Client: The target is a MazG-type NTP pyrophosphohydrolase, a protein with the putative catalytic core domain: MWAWLEAHHPLGSDPDRTLLLRLLKLSEEAGEVAQAVIGVTGHNPRKGVTHTWQDVEAELCDVAITALIALRTLTPEARTVFARHLARVRDRCMPQPARPDTPAASPAASPTVSAPS

The starting minibinder has 67 residues: DDSHLSPRSRRILRALRRLLRETERRFRRAERRGDERRAIEADEFIDVIEMLIMLVKFLDEIRRAQQ

Backbone model:
């Protein structure tokens, strides 16, 4: 893993050039995911099936690692940025903190639903 | 606090923490030698590993909350 990372994401001597190259690498690897999917499904009829799902898995791993490297290259506060974003995603996935406020959180439920008839 | 994590998540975290310790050793060695390039590389990779650890914990948390 370490040797692979160094071979695929070398530091340049120019910080701006390094950032540019790492962002371009991300775009390249996103394209490789697409190529692997095409290769698994045989959607290119001239080539047929040329890849396995393990190839797709590997390309997705490459995308994830490259994105985090690019984020860290962009900002020294990468861990804080990432943690903040995960907190936002968590709020969308687990909206349970509002349970004690359920009566106040459903004013659209209208207390007039109960007809005295 | 890893006691609430699934066995799979704990296995992944053990591997990531081993890599983190190795990378931290590389960072300290580079600093002692004045090897700025190697220190920067190690520091960047430390942050990447820490973010991967955050992600593993987050996904395990989502799994628990949805079960």
């Amino acid at each position: 893993m370490w040797a692979w990372l160094e071979a695929h994401h070398p530091l340049g001597s120019d910080p701006d050039r390094t950032l540019l190259l790492r962002l371009l690498k991300l775009s390249e690897e996103a394209g490789e995911v697409a190529q692997a999917v095409i290769g698994v499904t045989g959607h290119n009829p001239r080539k047929g099936v040329t890849h396995t799902w393990q190839d797709v898995e590997a390309e997705l791993c490459d995308v994830a690692i490259t994105a985090l490297i690019a984020l860290r290259t962009l900002t020294p506060e990468a861990r804080t940025v990432f943690a903040r974003h995960l907190a936002r995603v968590r709020d969308r996935c687990m909206p349970q903190p509002a349970r004690p406020d359920t009566p106040a959180a459903s004013p659209a439920a209208s207390p007039t639903v109960s007809a005295p008839s | 606090d890893d006691s609430h994590l699934s066995p799979r998540s704990r296995r992944i975290l053990r591997a990531l923490r081993r890599l983190l310790r190795e990378t931290e050793r590389r960072f300290r060695r580079a600093e002692r030698r004045g090897d700025e390039r190697r220190a920067i590389e190690a520091d960047e990779f430390i942050d990447v590993i820490e973010m991967l650890i955050m992600l593993v914990k987050f996904l395990d948390e989502i799994r628990r909350a949805q079960q």

Where does it sit?

Consultant: Mainly its second helix lies along a largely helical site. The target offers Trp2, Leu5, Glu6 and Leu11 at one end, a hydrophobic stretch around Leu68, Ile69 and Phe82 bordered by Arg22, Arg72 and Arg79, then Leu86, Val89, Arg90 and Cys93. Nothing here is measured: all structures and outcomes are predictions.

Client: What happens with Arg37 to Leu, Val48 to Tyr and Phe58 to Tyr, in the binder's second helix?

Consultant: Predicted affinity falls sharply. No reliable pose emerges, so the new contacts are unknown. Originally Val48 rests against target Leu68 and Ile69, and Phe58 against Leu86, Val89 and Arg90. Tyrosine's extra bulk or hydroxyl may fit poorly there, but no single mutation can be blamed.

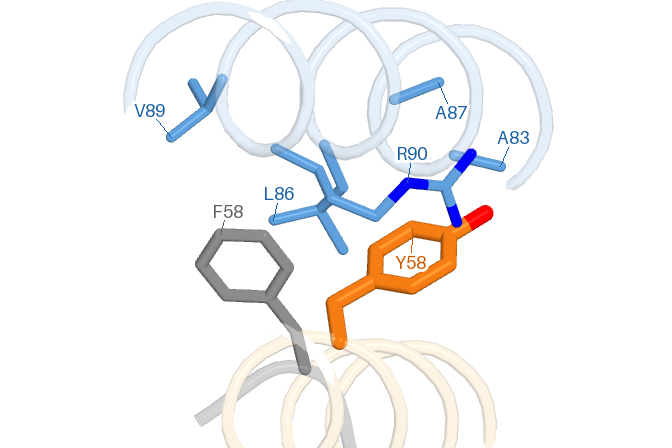
Phe58 to Tyr near target Leu86, Val89 and Arg90, with the old side chain gray, the new one orange and target residues blue. The close-ups each come from a single predicted structure, whose polar contacts are dashed; the description keeps to bonds found in a majority of the models.

Client: And Arg37 to Val, Ile40 to Thr and Glu44 to Met?

Consultant: Predicted affinity holds about steady. Val37 only grazes target Leu11, as arginine does, while Thr40 sits closer to it. Met44 gives up a salt bridge to target Arg22 but lies against Arg22, Ile69 and Arg72, possibly an even trade. The starting design remains the running best.

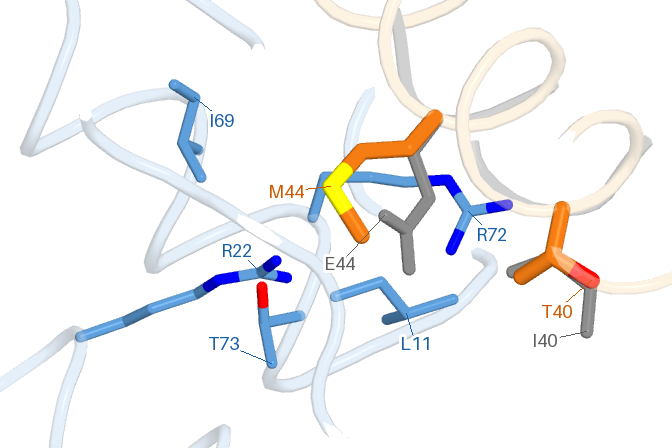
Glu44 to Met and Ile40 to Thr, with target Leu11, Arg22, Ile69 and Arg72.

Client: What about Ile40 to Ala, Phe45 to Leu and Glu50 to Pro?

Consultant: That gives a large predicted loss. Phe45 touches target Trp2 and Leu5, whereas Leu45 finds no lasting partner, and Glu44 leaves target Arg72. Ala40 stays marginal. Pro50 still meets target Arg79, but proline lacks a backbone amide hydrogen and may distort the helix.

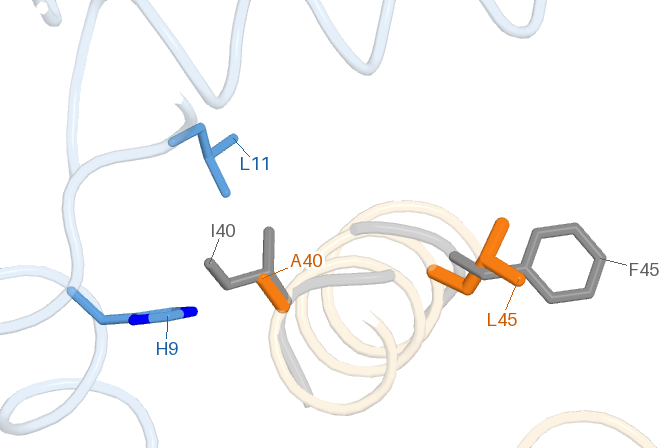
Phe45 to Leu and Ile40 to Ala near target His9 and Leu11, with the old binder overlaid on the new pose.

Client: How do Arg38 to Asp, Glu44 to Leu and Leu55 to Ile fare?

Consultant: Predicted affinity is essentially unchanged. Position 38 loses only a faint contact with target Glu6, and Ile55 keeps target Phe82. Leu44 exchanges the salt bridge for contact with target Ile69 while retaining Arg72, suggesting that an acid is dispensable here.

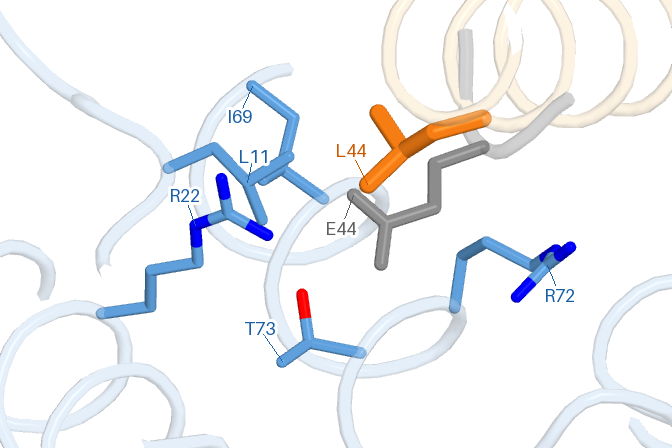
Glu44 to Leu among target Arg22, Ile69 and Arg72.

Client: Suppose we take Asp43 to Glu, Glu61 to Met and Gln66 to Ile?

Consultant: The variant is predicted to bind about as well. Position 43 loses its salt bridge to target Arg72, and Met61 touches target Arg90 without pairing charges. Ile66 has no stable contact. Those bridges may be worth little, as is common where water competes for charges.

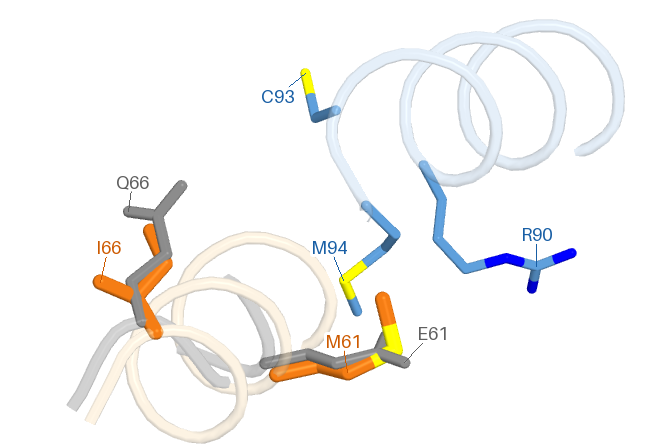
Glu61 to Met and Gln66 to Ile beside target Arg90, Cys93 and Met94.

Client: What of Thr23 to Ile in the first helix, with Glu44 to Arg and Ile62 to Gln?

Consultant: Predicted affinity decreases. Ile23 keeps target Trp2, but Arg44 puts a positive charge near target Arg22 and Arg72. Gln62 gives up isoleucine's close fit against target Cys93 and Met94, and Glu61 loosens from Arg90. Repulsion and lost hydrophobic contact could both contribute.

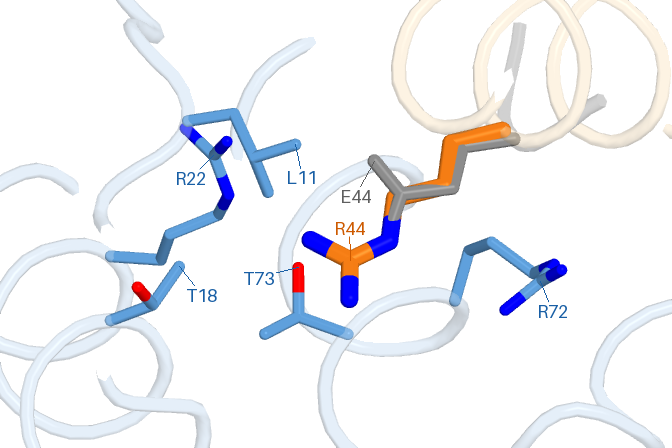
Glu44 to Arg near target Arg22 and Arg72.

Client: And Asp47 to Glu with Gln66 to Leu?

Consultant: The result is a predicted loss. Asp47 forms salt bridges with target Arg72 and Arg79, while the longer Glu47 holds only Arg72. Position 66 still just brushes target Cys93, and Glu61 again loosens from Arg90. The charge is the same, so geometry may matter at 47.

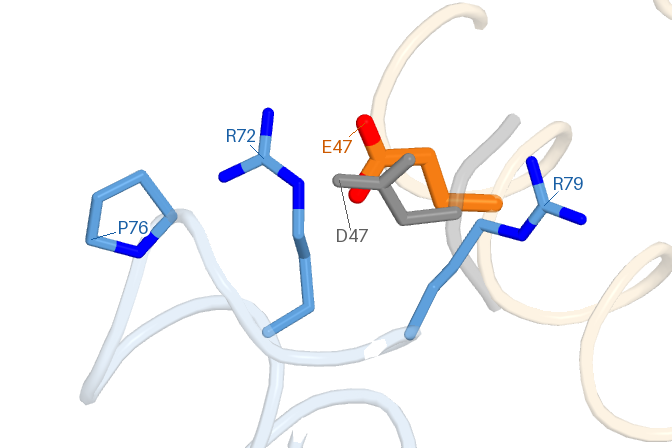
Asp47 to Glu, with target Arg72 and Arg79.

Client: How about binder Leu5 to Val, in a loop, with Arg26 to Ala and Glu41 to Gln?

Consultant: Predicted affinity rises, and this becomes the running best. Glu41 sits uncomfortably near target Glu6, whereas neutral Gln41 hydrogen bonds to it and touches Trp2. Binder Arg37 also gains a salt bridge to Glu6. Ala26 keeps target Trp2, and Val5 stays off the interface. Relief of repulsion is plausible, though this variant does not isolate it.

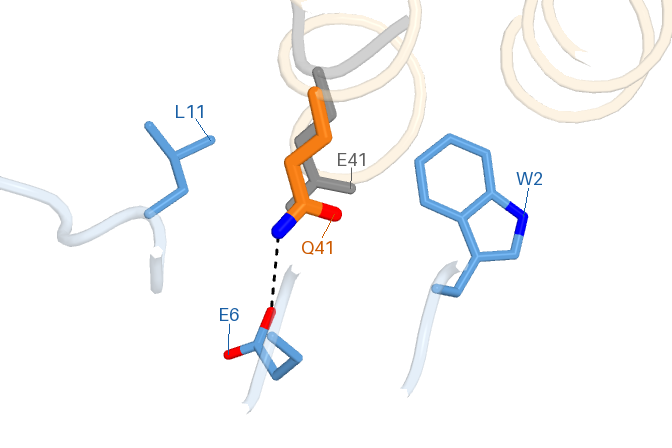
Glu41 to Gln beside target Trp2, Glu6 and Leu11.

Client: From there, what do Thr23 to Ser, Ala26 to Ser and Leu52 to His do?

Consultant: They bring a steep predicted loss. Ser23 loses a faint touch on target Met1, Ser26 scarcely reaches Trp2, and His52 abandons Leu68. The bridge from Arg37 to target Glu6 goes too. More polar side chains probably suit these nonpolar surfaces badly.

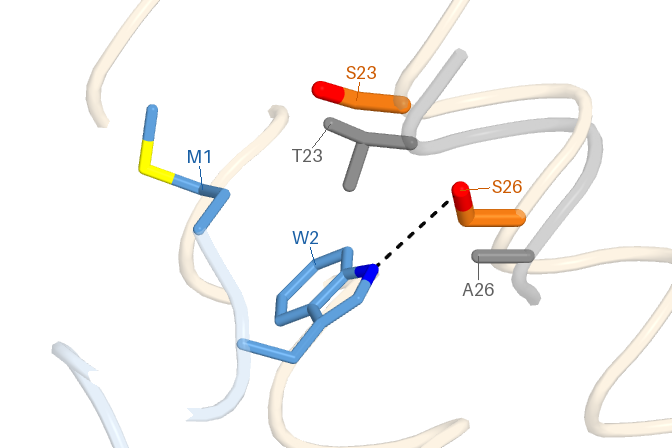
Ala26 to Ser and Thr23 to Ser near target Met1 and Trp2.

Client: And Arg37 to Tyr, Arg38 to Ser and Phe45 to Leu?

Consultant: This variant is predicted to bind much worse. Tyr37 touches target Glu6 and Leu11, but loses arginine's salt bridge to the former and hydrogen bond to the latter's backbone. Ser38 largely lets go of target Trp2, and Leu45 shifts from Met1 and Leu5 to Trp2. Arg37 may matter more now that it pairs with Glu6, although Leu45 is also suspect.

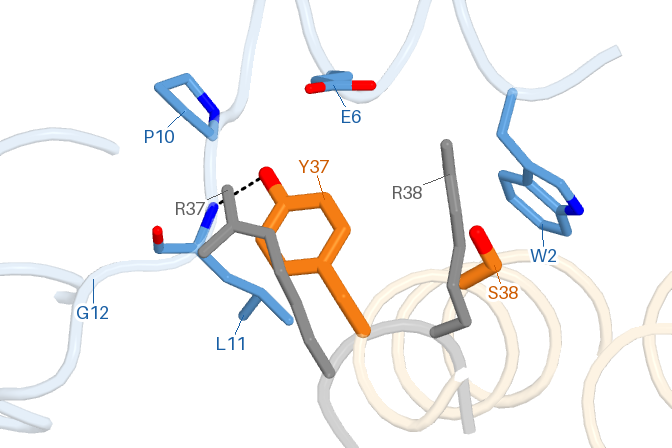
Arg37 to Tyr and Arg38 to Ser, with target Trp2, Glu6 and Leu11.

Client: What about Arg8 to Lys in the first helix, with Glu44 to Met?

Consultant: Predicted affinity increases, so both carry forward into the running best. Neither residue at position 8 engages the target. Met44 drops the bridge to target Arg22 and reaches Leu5 and Ile69, keeping Arg72. Gln41 gains target Leu5 as Phe45 loses it. Met44 appears earlier without a gain, so any benefit probably depends on the surrounding residues.

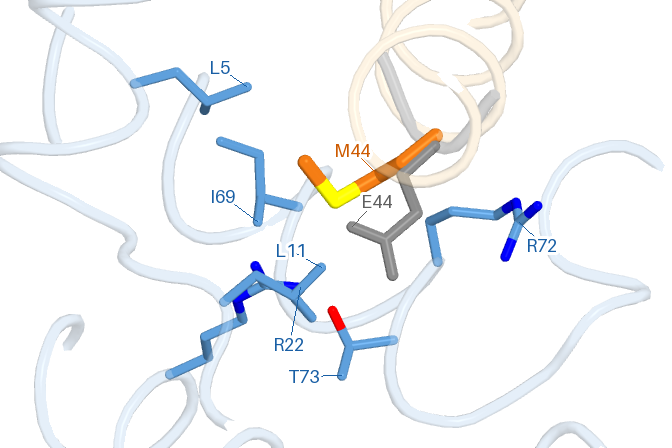
Glu44 to Met among target Leu5, Arg22, Ile69 and Arg72.

Client: How do Glu50 to Leu, Phe58 to Leu and Ala65 to Val compare?

Consultant: Predicted affinity falls. The mutated positions keep their partners, and Val65 even adds target Pro95. Farther away, Thr23 leaves target Trp2, and Gln41 and Met44 leave Leu5. Leucine may cover target Leu86 and Val89 less fully than phenylalanine, but the contacts give no clear explanation.

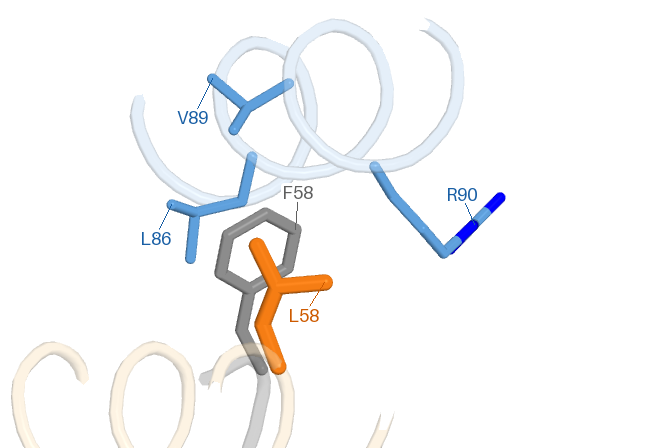
Phe58 to Leu against target Leu86, Val89 and Arg90.

Client: What follows from Ile40 to Glu, Ala42 to Lys and Leu55 to Gly?

Consultant: A predicted loss follows. Lys42 trades target Trp2 for a salt bridge to Glu6, but Arg37 loses its own, and contacts around Trp2 rearrange. Glu40 leaves target Leu11, and Gly55 hardly reaches Phe82. Glycine removes hydrophobic surface and tends to loosen helices, which could explain why Ile55 is tolerated earlier and this combination is not.

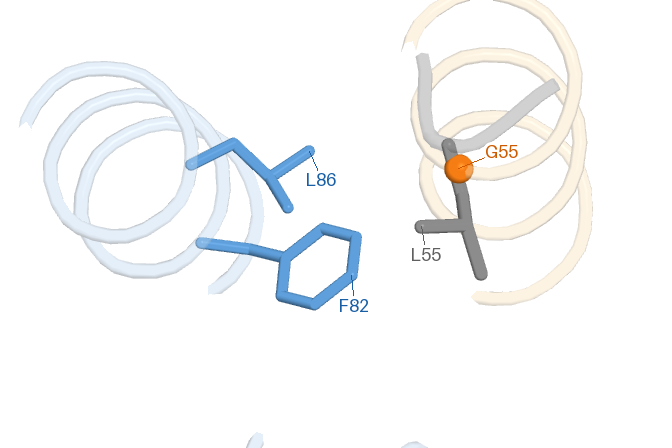
Leu55 to Gly near target Phe82 and Leu86.

Client: And Gln41 to Ile, Asp47 to Glu and Met51 to Asp?

Consultant: Predicted affinity decreases greatly. Ile41 loses the hydrogen bond to target Glu6. Glu47 and Asp51 both pair with target Arg72 and Arg79, while Asp43 loses its bridge. But Met51 nestles among target Leu68, Ala78, Arg79 and Phe82, and Asp51 puts a charge against that leucine and phenylalanine. Stripping water from it probably costs more than the new bridges repay.

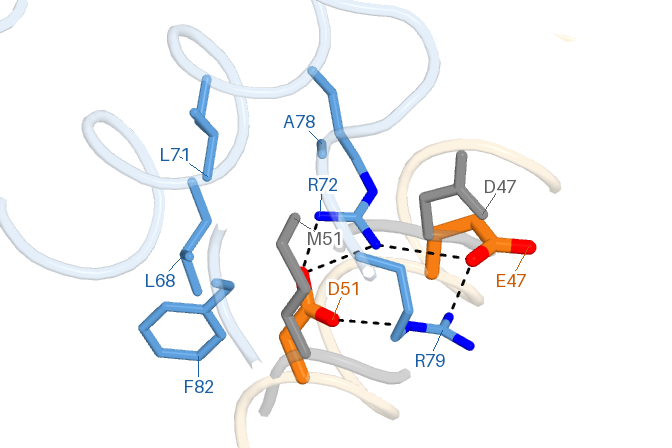
Met51 to Asp and Asp47 to Glu, with target Leu68, Arg72, Arg79 and Phe82.

Client: What about Ala42 to Ser and Asp47 to Ala?

Consultant: The pair is predicted to bind worse. Ser42 keeps target Trp2, but Ala47 cannot form aspartate's salt bridges to Arg72 and Arg79. Gln41 also swaps its hydrogen bond to target Glu6 for others. Every replacement of Asp47 accompanies a loss, suggesting aspartate fits best, though none occurs alone.

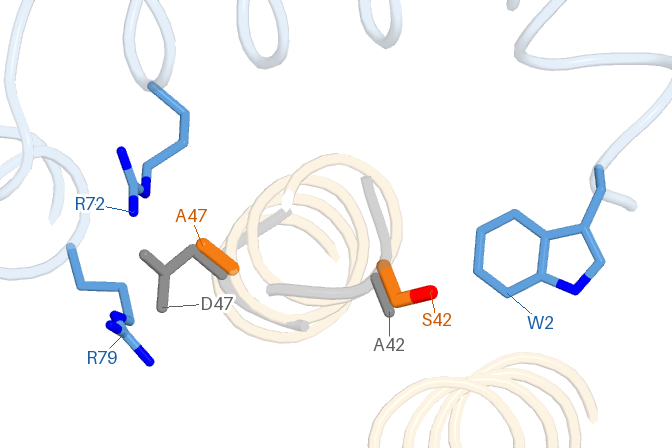
Asp47 to Ala and Ala42 to Ser, with target Trp2, Arg72 and Arg79.

Client: And Phe45 to Met, Leu52 to Ile and Ile62 to Met?

Consultant: These give a predicted gain and become the running best. Phe45 by now touches only target Met1, while Met45 adds Leu5 and Ile69. Its long, flexible chain may reach where branched leucine cannot. Ile52 keeps target Leu68, and Met62 moves from Arg90 and Met94 to Cys93. The three share the credit.

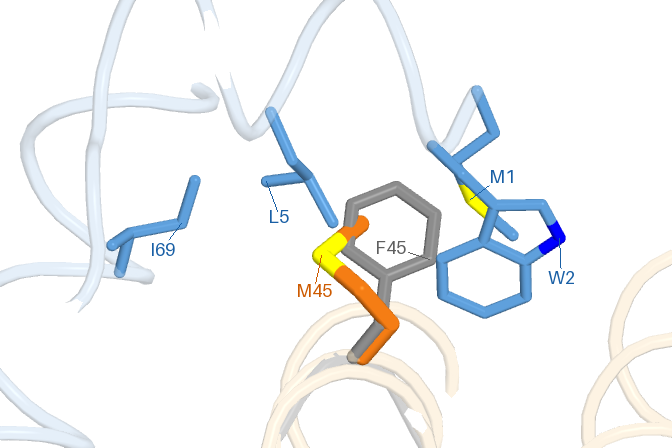
Phe45 to Met among target Met1, Leu5 and Ile69.

Client: Which design is best overall?

Consultant: That last variant, which is predicted to bind far better than the start, with a confidently modelled interface. It carries Val5, Lys8, Ala26, Gln41, Met44, Met45, Ile52 and Met62: DDSHVSPKSRRILRALRRLLRETERAFRRAERRGDERRAIQADMMIDVIEMIIMLVKFLDEMRRAQQ

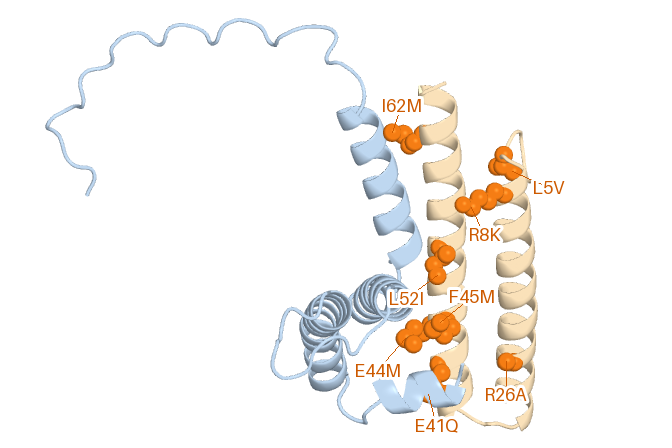
The whole final complex, with the target pale blue, the binder pale orange and side chains that differ from the start as orange spheres.

Client: So what does this target want from a binder?

Consultant: The predictions favor a hydrophobic stripe along the second helix, though grouped mutations leave individual roles uncertain. Met44 and Met45 cover target Leu5 and Ile69. Val48, Met51, Ile52 and Leu55 cover the stretch from target Leu68 to Phe82, with Phe58 against Leu86 and Val89, and Met62 by Cys93.

Beside that stripe, they favor Asp47 between target Arg72 and Arg79, and neutral Gln41 with positive Arg37 at target Glu6. The salt bridges from binder positions 43 and 61 look more negotiable.

They argue against like charges facing each other at 41 or 44, polar or charged residues at 51 and 52, leucine at 45, tyrosines at 48 and 58 together, and proline or glycine within the binding helix.